Interviewer: What surface does this nanobody cover on its target, a Se/S carrier protein-like domain-containing protein from Eubacteriales?

Designer: One face of a helix, with charged and nonpolar side chains, and the loop that follows. All structures and binding effects here are computed predictions rather than measurements.

Interviewer: The target sequence is: MYFIVLRSATAAEKARKILSGYKISSTTGKITTSKGCRFGIYTEHDPDKTCRLLSLGGLNCMEIRNGGDAG

The starting nanobody is: QVQLVESGGGLVQAGGSLRLSCAASGFTDSDYVTAWYRQAPGKEREWVAAIDSDGDTTKYADSVKGRFTISRDNAKNTVYLQMNSLKPEDTAVYYCYVKASGFYWGQGTQVTVSA

The two are predicted to dock like this:
Amino acid sequence: MYFIVLRSATAAEKARKILSGYKISSTTGKITTSKGCRFGIYTEHDPDKTCRLLSLGGLNCMEIRNGGDAG
Amino acid sequence: QVQLVESGGGLVQAGGSLRLSCAASGFTDSDYVTAWYRQAPGKEREWVAAIDSDGDTTKYADSVKGRFTISRDNAKNTVYLQMNSLKPEDTAVYYCYVKASGFYWGQGTQVTVSA
Repeated sequence: MYFIVLRSATAAEKARKILSGYKISSTTGKITTSKGCRFGIYTEHDPDKTCRLLSLGGLNCMEIRNGGDAG
Repeated sequence: QVQLVESGGGLVQAGGSLRLSCAASGFTDSDYVTAWYRQAPGKEREWVAAIDSDGDTTKYADSVKGRFTISRDNAKNTVYLQMNSLKPEDTAVYYCYVKASGFYWGQGTQVTVSA
């Protein structure tokens, strides 16, 4: 499971819709960091491919957080 | 080491044209996306256009559709932004961005469009 940080809750919902068009499942969410609340999406899909697709849709991934097992 | 070098910026009158270049080196990824962003004084950086690594998919912000064209020359590992019908509101620093295995930004090139 990966959490991909985006600039806003609106960007996160746009990201979910873009990925849905590619049949990549994701869920919007937020996390708390040392610098405050961050919005983004959860996905089990490859975060590099996901962020490449989002970049084609005008969304730059700000950070990729790996919250899952190495497997 | 990944390097992105933008060039082609300058001063141009409204209605004019410029072509920006982004020369990339130092990465081995075969699948990546190149995008142009711009940032005007006092504003947030905004996305302008994007192209995938094989050149088959191009996307544009609504504010530039029909005026700007993104393209690539894989022999030179260079992405271009042809900017036509320029307006004063296109004045900004233009940044090249690549998403590959990492996130990479260029240093930017200034575009100034005078009335």

How do they meet?

Designer: Numbering runs sequentially along each chain, not by an antibody scheme. The binder's Val33, Ala50, Asp52 and Thr57 gather around target Leu56. Its Asp31 rests on target Arg52, Lys99 forms a salt bridge with target Asp48, and Tyr37, Trp47, Tyr97 and Phe103 cover the loop region. This design is our initial baseline, and every swap is in the binder.

Interviewer: Would valine 33 to leucine, lysine 59 to leucine, alanine 100 to tyrosine and phenylalanine 103 to serine hurt binding?

Designer: Yes, they're predicted to hurt badly. Val33 fits against target Arg52, Ser55 and Leu56, and Phe103 against Cys61 and Ile64. The candidate has no reliable placement, so crowding at 33 and lost aromatic surface at 103 are only possibilities.

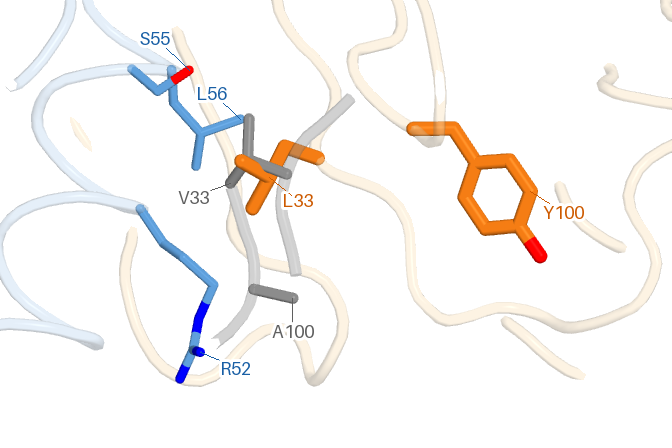
Valine 33 to leucine and alanine 100 to tyrosine near target Arg52, Ser55 and Leu56, with old side chains gray, new ones orange and target residues blue. These views use one predicted model apiece and draw its polar contacts as dashes; the discussion ignores those that don't recur across predictions.

Interviewer: How does aspartate 31 to valine, aspartate 52 to valine, threonine 57 to alanine and serine 101 to aspartate stack up?

Designer: Far behind the baseline in predicted binding, with no dependable pose. It removes an acid beside target Arg52 and adds one near target Asp48, both plausibly unfavorable.

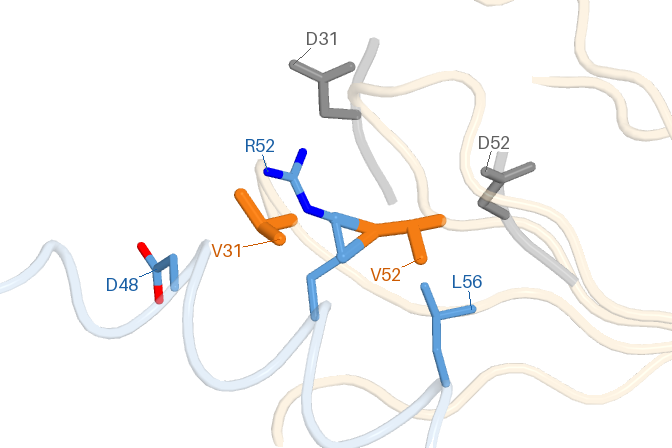
Aspartates 52 and 31 to valine, with target Asp48, Arg52 and Leu56.

Interviewer: Is lysine 99 to arginine alone predicted to give weaker binding?

Designer: Yes, weaker binding is predicted. Lys99 pairs with target Asp48 and lies against Cys51 and Arg52. Arginine keeps the charge but has a broader tip, and its uncertain pose leaves the loss unexplained.

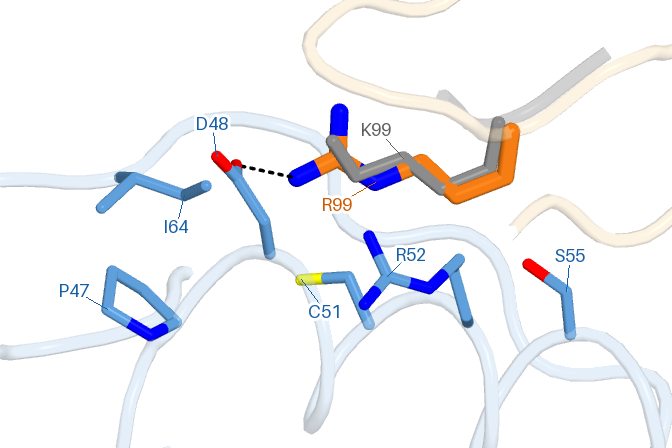
Lysine 99 to arginine, with target Asp48, Cys51 and Arg52.

Interviewer: Do aspartate 31 to glutamate, tyrosine 97 to leucine, alanine 100 to proline and phenylalanine 103 to tyrosine leave binding unchanged?

Designer: No, predicted binding drops sharply, and no clear pose emerges. Tyr97's ring against target Asn60 is gone, and proline may distort CDR3, but neither effect is isolated.

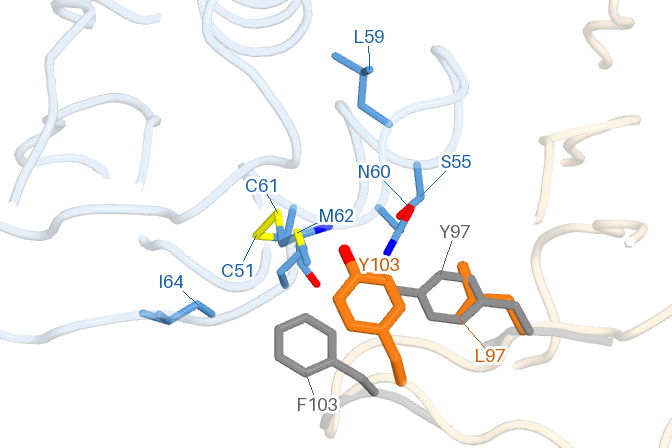
Phenylalanine 103 to tyrosine and tyrosine 97 to leucine, overlaid on the baseline pose near target Asn60, Cys61 and Ile64.

Interviewer: Should I worry about aspartate 31 to glutamate, with lysine 99, serine 101 and glycine 102 all to arginine?

Designer: No, that candidate is predicted to bind far better, and it becomes the baseline. The longer Glu31 gains a salt bridge to target Arg52. Arg99 gives up lysine's bridge to Asp48 and hydrogen-bonds to the target's Asn60 and Cys61 backbone. Arg101 lies against Asp48, which serine only grazed, while Arg102 makes no lasting contact.

Nearby, binder Tyr97 gains hydrogen bonds to target Ser55 and Asn60, and Phe103 leaves Cys61 and Ile64. Since Arg99 alone fares worse, the combination gets the credit. Perhaps Arg101 covers Asp48, freeing Arg99 to reach the loop.

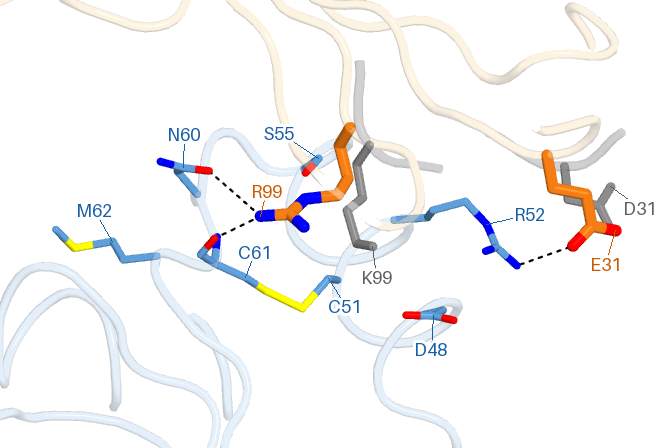
Lysine 99 to arginine and aspartate 31 to glutamate, with target Asp48, Arg52, Asn60 and Cys61.

Interviewer: Is alanine 50 to phenylalanine, tyrosine 97 to leucine, arginine 99 to lysine and phenylalanine 103 to isoleucine an upgrade or a downgrade?

Designer: A steep predicted downgrade, without a trustworthy pose. Leucine cannot supply Tyr97's side-chain hydrogen bonds, and a ring at 50 might crowd target Leu56.

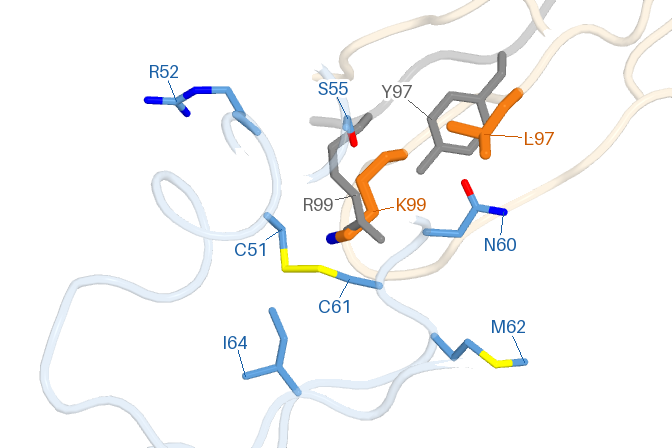
Arginine 99 to lysine and tyrosine 97 to leucine, with target Ser55, Asn60 and Cys61.

Interviewer: Would tyrosine 32 to phenylalanine, threonine 57 to serine, tyrosine 97 to tryptophan and arginine 101 to proline hurt?

Designer: Yes, severely, by prediction, and the placement is unresolved. Tryptophan lacks the hydroxyl that suits target Ser55 and Asn60, and proline offers Asp48 no charge; either could matter.

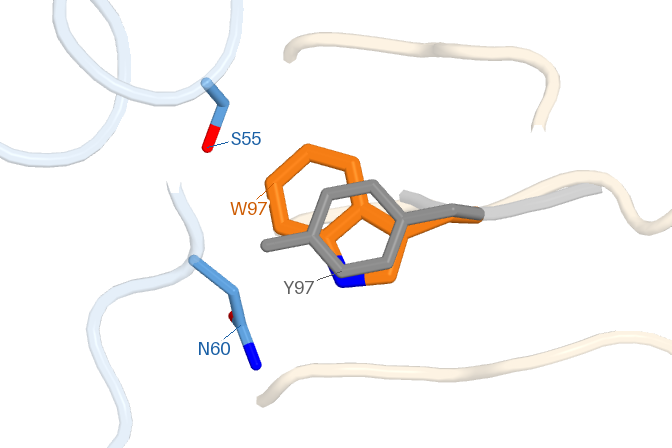
Tyrosine 97 to tryptophan, overlaid on the baseline pose beside target Ser55 and Asn60.

Interviewer: How does tyrosine 97 to glutamine alone compare?

Designer: It's modelled far behind the baseline. Glutamine still hydrogen-bonds to target Asn60, but loses the bond to Ser55 and the ring's packing, and binder Phe103 also leaves Asn60. Polarity alone apparently cannot replace tyrosine's shape and reach.

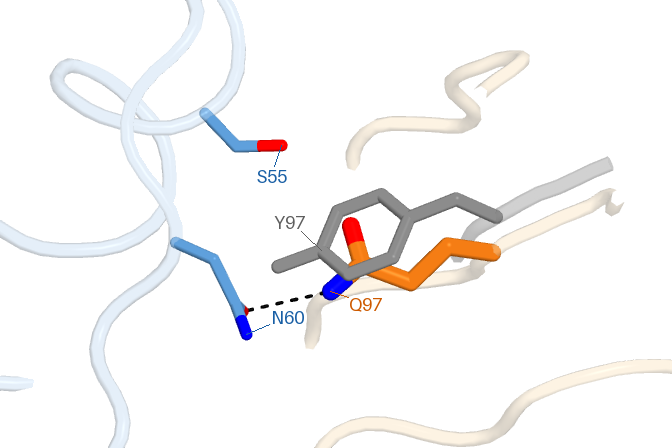
Tyrosine 97 to glutamine, with target Ser55 and Asn60.

Interviewer: Is weaker binding expected from isoleucine 51 to phenylalanine?

Designer: Yes, much weaker binding is predicted, with no settled pose. Binder Ile51 only brushes target Leu56, so contacts don't explain it. This residue usually faces into a nanobody's core, where a ring might disturb CDR2.

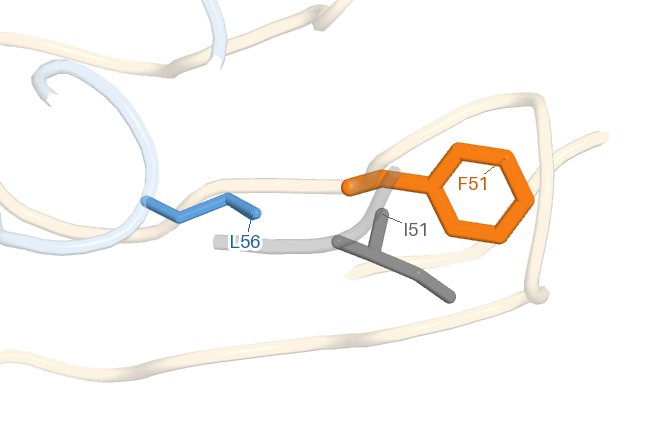
Isoleucine 51 to phenylalanine, with target Leu56.

Interviewer: Is binding unchanged by glutamate 31 to leucine, isoleucine 51 to glutamate, tyrosine 97 to arginine and phenylalanine 103 to leucine?

Designer: No, computed binding falls steeply, and the pose is uncertain. The candidate removes the acid paired with target Arg52 and both rings against Asn60, and may bury a charge at 51.

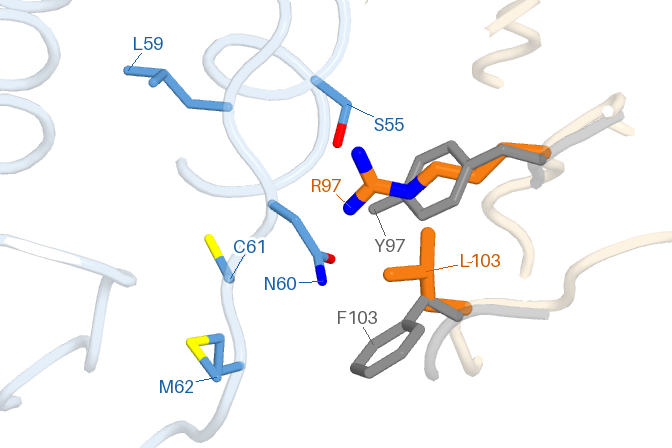
Tyrosine 97 to arginine and phenylalanine 103 to leucine, overlaid on the baseline pose near target Ser55, Asn60 and Met62.

Interviewer: Might glutamate 31 and tyrosine 32 both to aspartate, threonine 57 to tyrosine and arginine 99 to histidine wreck binding?

Designer: Yes, it's predicted to worsen greatly, with no firm placement. The shorter residues at 31 and 99 may fall short of target Arg52 and the loop, and tyrosine may crowd Leu56.

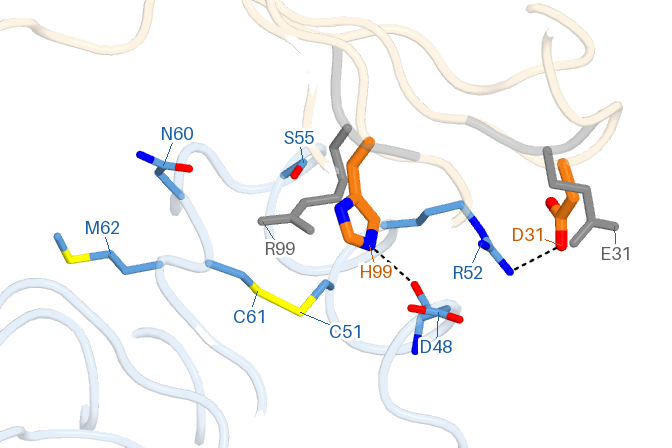
Arginine 99 to histidine and glutamate 31 to aspartate, with target Arg52, Asn60 and Cys61.

Interviewer: Is arginine 99 to serine an upgrade or a downgrade?

Designer: A predicted downgrade. Serine only skims target Cys51, Arg52 and Ser55, and arginine's bonds to the loop vanish, as do Tyr97's hydrogen bonds. Binder Tyr37, Trp47 and Phe103 find new contacts, apparently not enough to compensate. Arg99 seems to help position its neighbors.

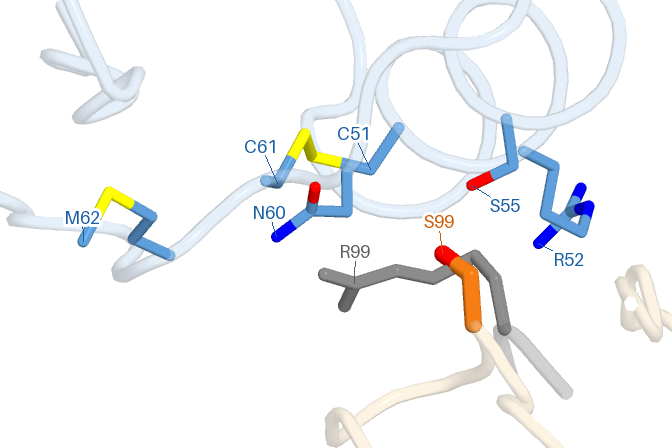
Arginine 99 to serine, with target Cys51, Arg52, Ser55, Asn60 and Cys61.

Interviewer: Would glutamate 31 and tyrosine 32 both to tryptophan, arginine 101 to lysine and phenylalanine 103 to asparagine hurt?

Designer: Yes, they're predicted to hurt a lot. Trp31 trades the salt bridge for a backbone hydrogen bond to target Arg52 and packing that extends to Leu53, while binder Asp29 takes over the bridge. Trp32 has no steady contact, and Lys101 only grazes target Asp48. Asn103 bonds to the target's Cys61 backbone, but Arg99 loses its bonds to the loop. The losses seem to outweigh the gains.

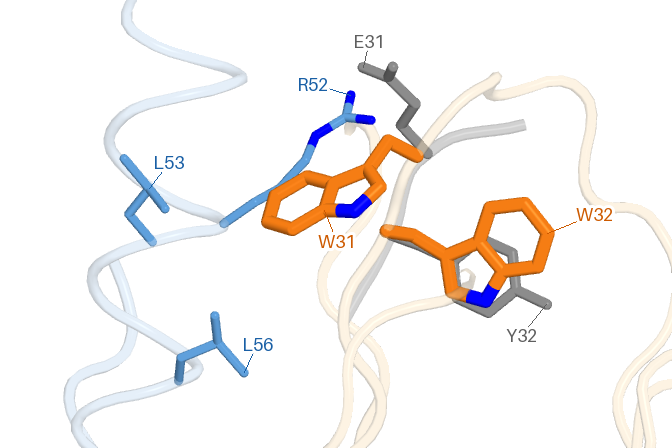
Glutamate 31 and tyrosine 32 to tryptophan, with target Arg52, Leu53 and Leu56.

Interviewer: Where does glutamate 31 to aspartate, arginine 99 to lysine, alanine 100 to glycine and arginine 101 to serine stand?

Designer: Far behind in predicted binding, and without a convincing pose. It restores the starting residues facing target Arg52 and Asp48, probably undoing the newer contacts, and glycine may loosen CDR3.

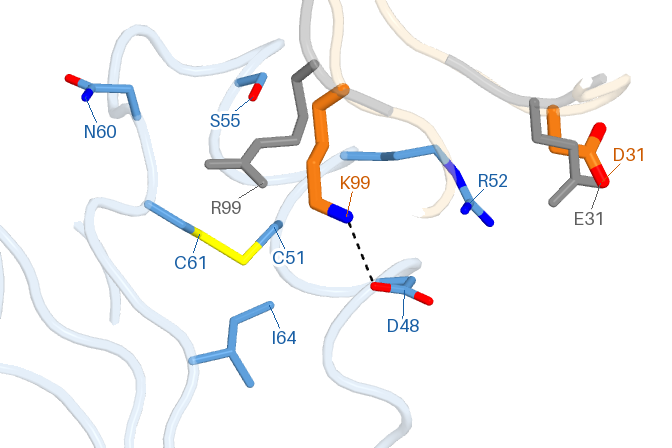
Arginine 99 to lysine and glutamate 31 to aspartate, with target Asp48, Arg52, Asn60 and Cys61.

Interviewer: Is tyrosine 32 to threonine predicted to give weaker binding?

Designer: No, better binding is predicted, and this candidate becomes the baseline. Both residues only brush target Arg52, so the contacts don't account for the gain. Threonine might help CDR1 settle.

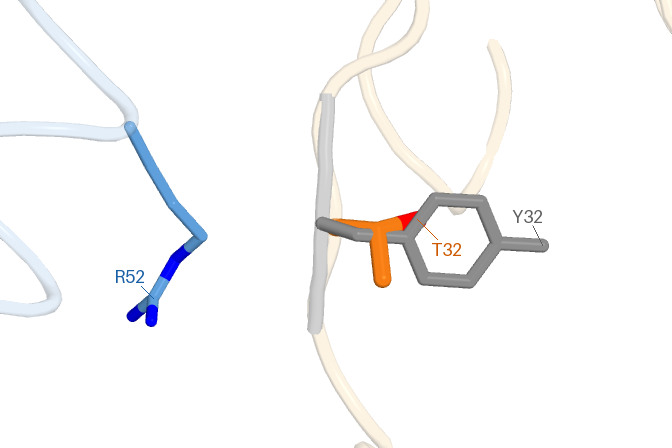
Tyrosine 32 to threonine, with target Arg52.

Interviewer: Does valine 33 to phenylalanine leave binding unchanged?

Designer: No, predicted binding goes far down, and no reliable pose remains. Valine nestles among target Arg52, Ser55 and Leu56, where a ring probably lacks room.

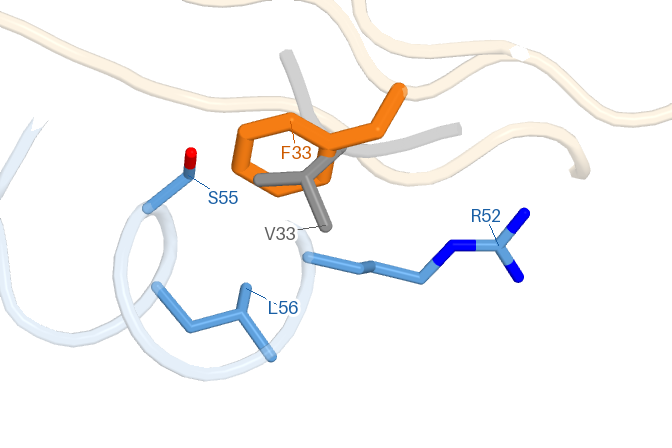
Valine 33 to phenylalanine, with target Arg52, Ser55 and Leu56.

Interviewer: Should I be concerned about glutamate 31 to aspartate, isoleucine 51 to methionine, tyrosine 97 to leucine and arginine 99 to lysine?

Designer: Yes, binding is predicted to suffer heavily, with the placement unclear. Mild as they look, the swaps alter the residues bonding to target Arg52, Ser55, Asn60 and Cys61 all at once.

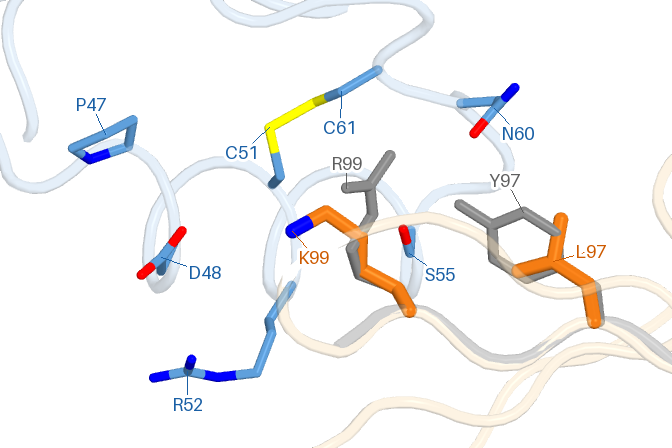
Arginine 99 to lysine and tyrosine 97 to leucine, overlaid on the baseline pose near target Ser55, Asn60 and Cys61.

Interviewer: Is arginine 101 to glutamine an upgrade or a downgrade?

Designer: A downgrade, as modelled. In this baseline Arg101 forms a salt bridge with target Asp48, which neutral glutamine hardly reaches. Binder Arg99 also loses its bond to target Asn60, suggesting the arginines work together.

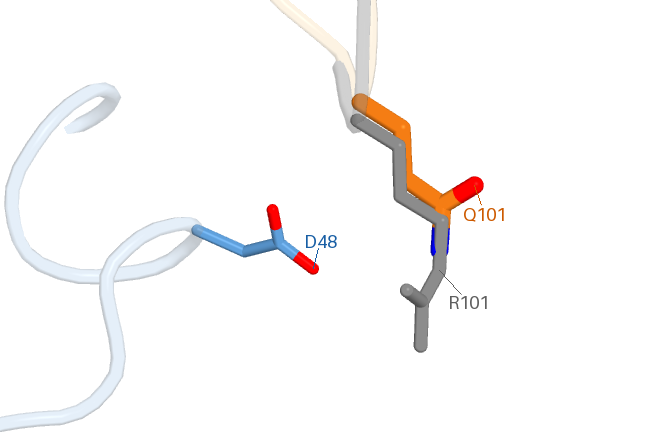
Arginine 101 to glutamine, with target Asp48.

Interviewer: Which design is best overall?

Designer: The one carrying Glu31, Thr32, Arg99, Arg101 and Arg102. It's predicted to bind far better than the start, with moderate confidence in the interface.

Its sequence is: QVQLVESGGGLVQAGGSLRLSCAASGFTDSETVTAWYRQAPGKEREWVAAIDSDGDTTKYADSVKGRFTISRDNAKNTVYLQMNSLKPEDTAVYYCYVRARRFYWGQGTQVTVSA

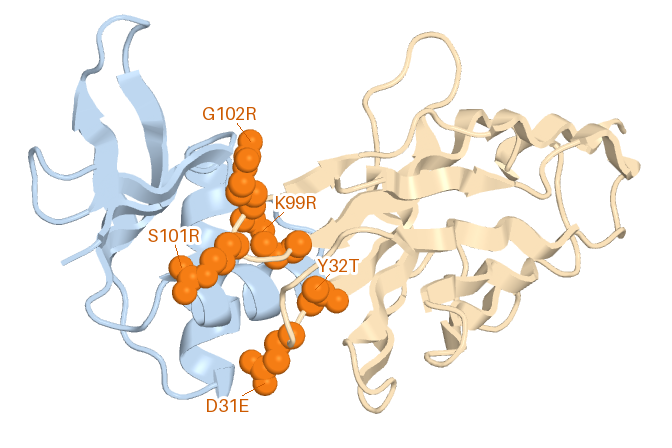
The final complex, target pale blue and binder pale orange, with side chains that differ from the start as orange spheres.

Interviewer: So what does this target want from a binder?

Designer: The predictions favor opposite charges along the helix: binder Glu31 for target Arg52, and Arg101 for target Asp48. At the loop they favor Tyr97, bonding to target Ser55 and Asn60, and, alongside those charges, Arg99 reaching Asn60 and the Cys61 backbone. Binder Val33, Ala50, Thr57 and Lys59 surround target Leu56, while Trp47 and Phe103 cover the end of the helix and the loop, though most of these are never varied alone. Threonine beats tyrosine at 32 for unclear reasons.

The predictions disfavor bulky rings at binder positions 33 and 51, replacing Tyr97, shortening Arg99 and neutralizing Arg101. And since Arg99 loses alone yet belongs to the best design, a swap is best judged together with its neighbors.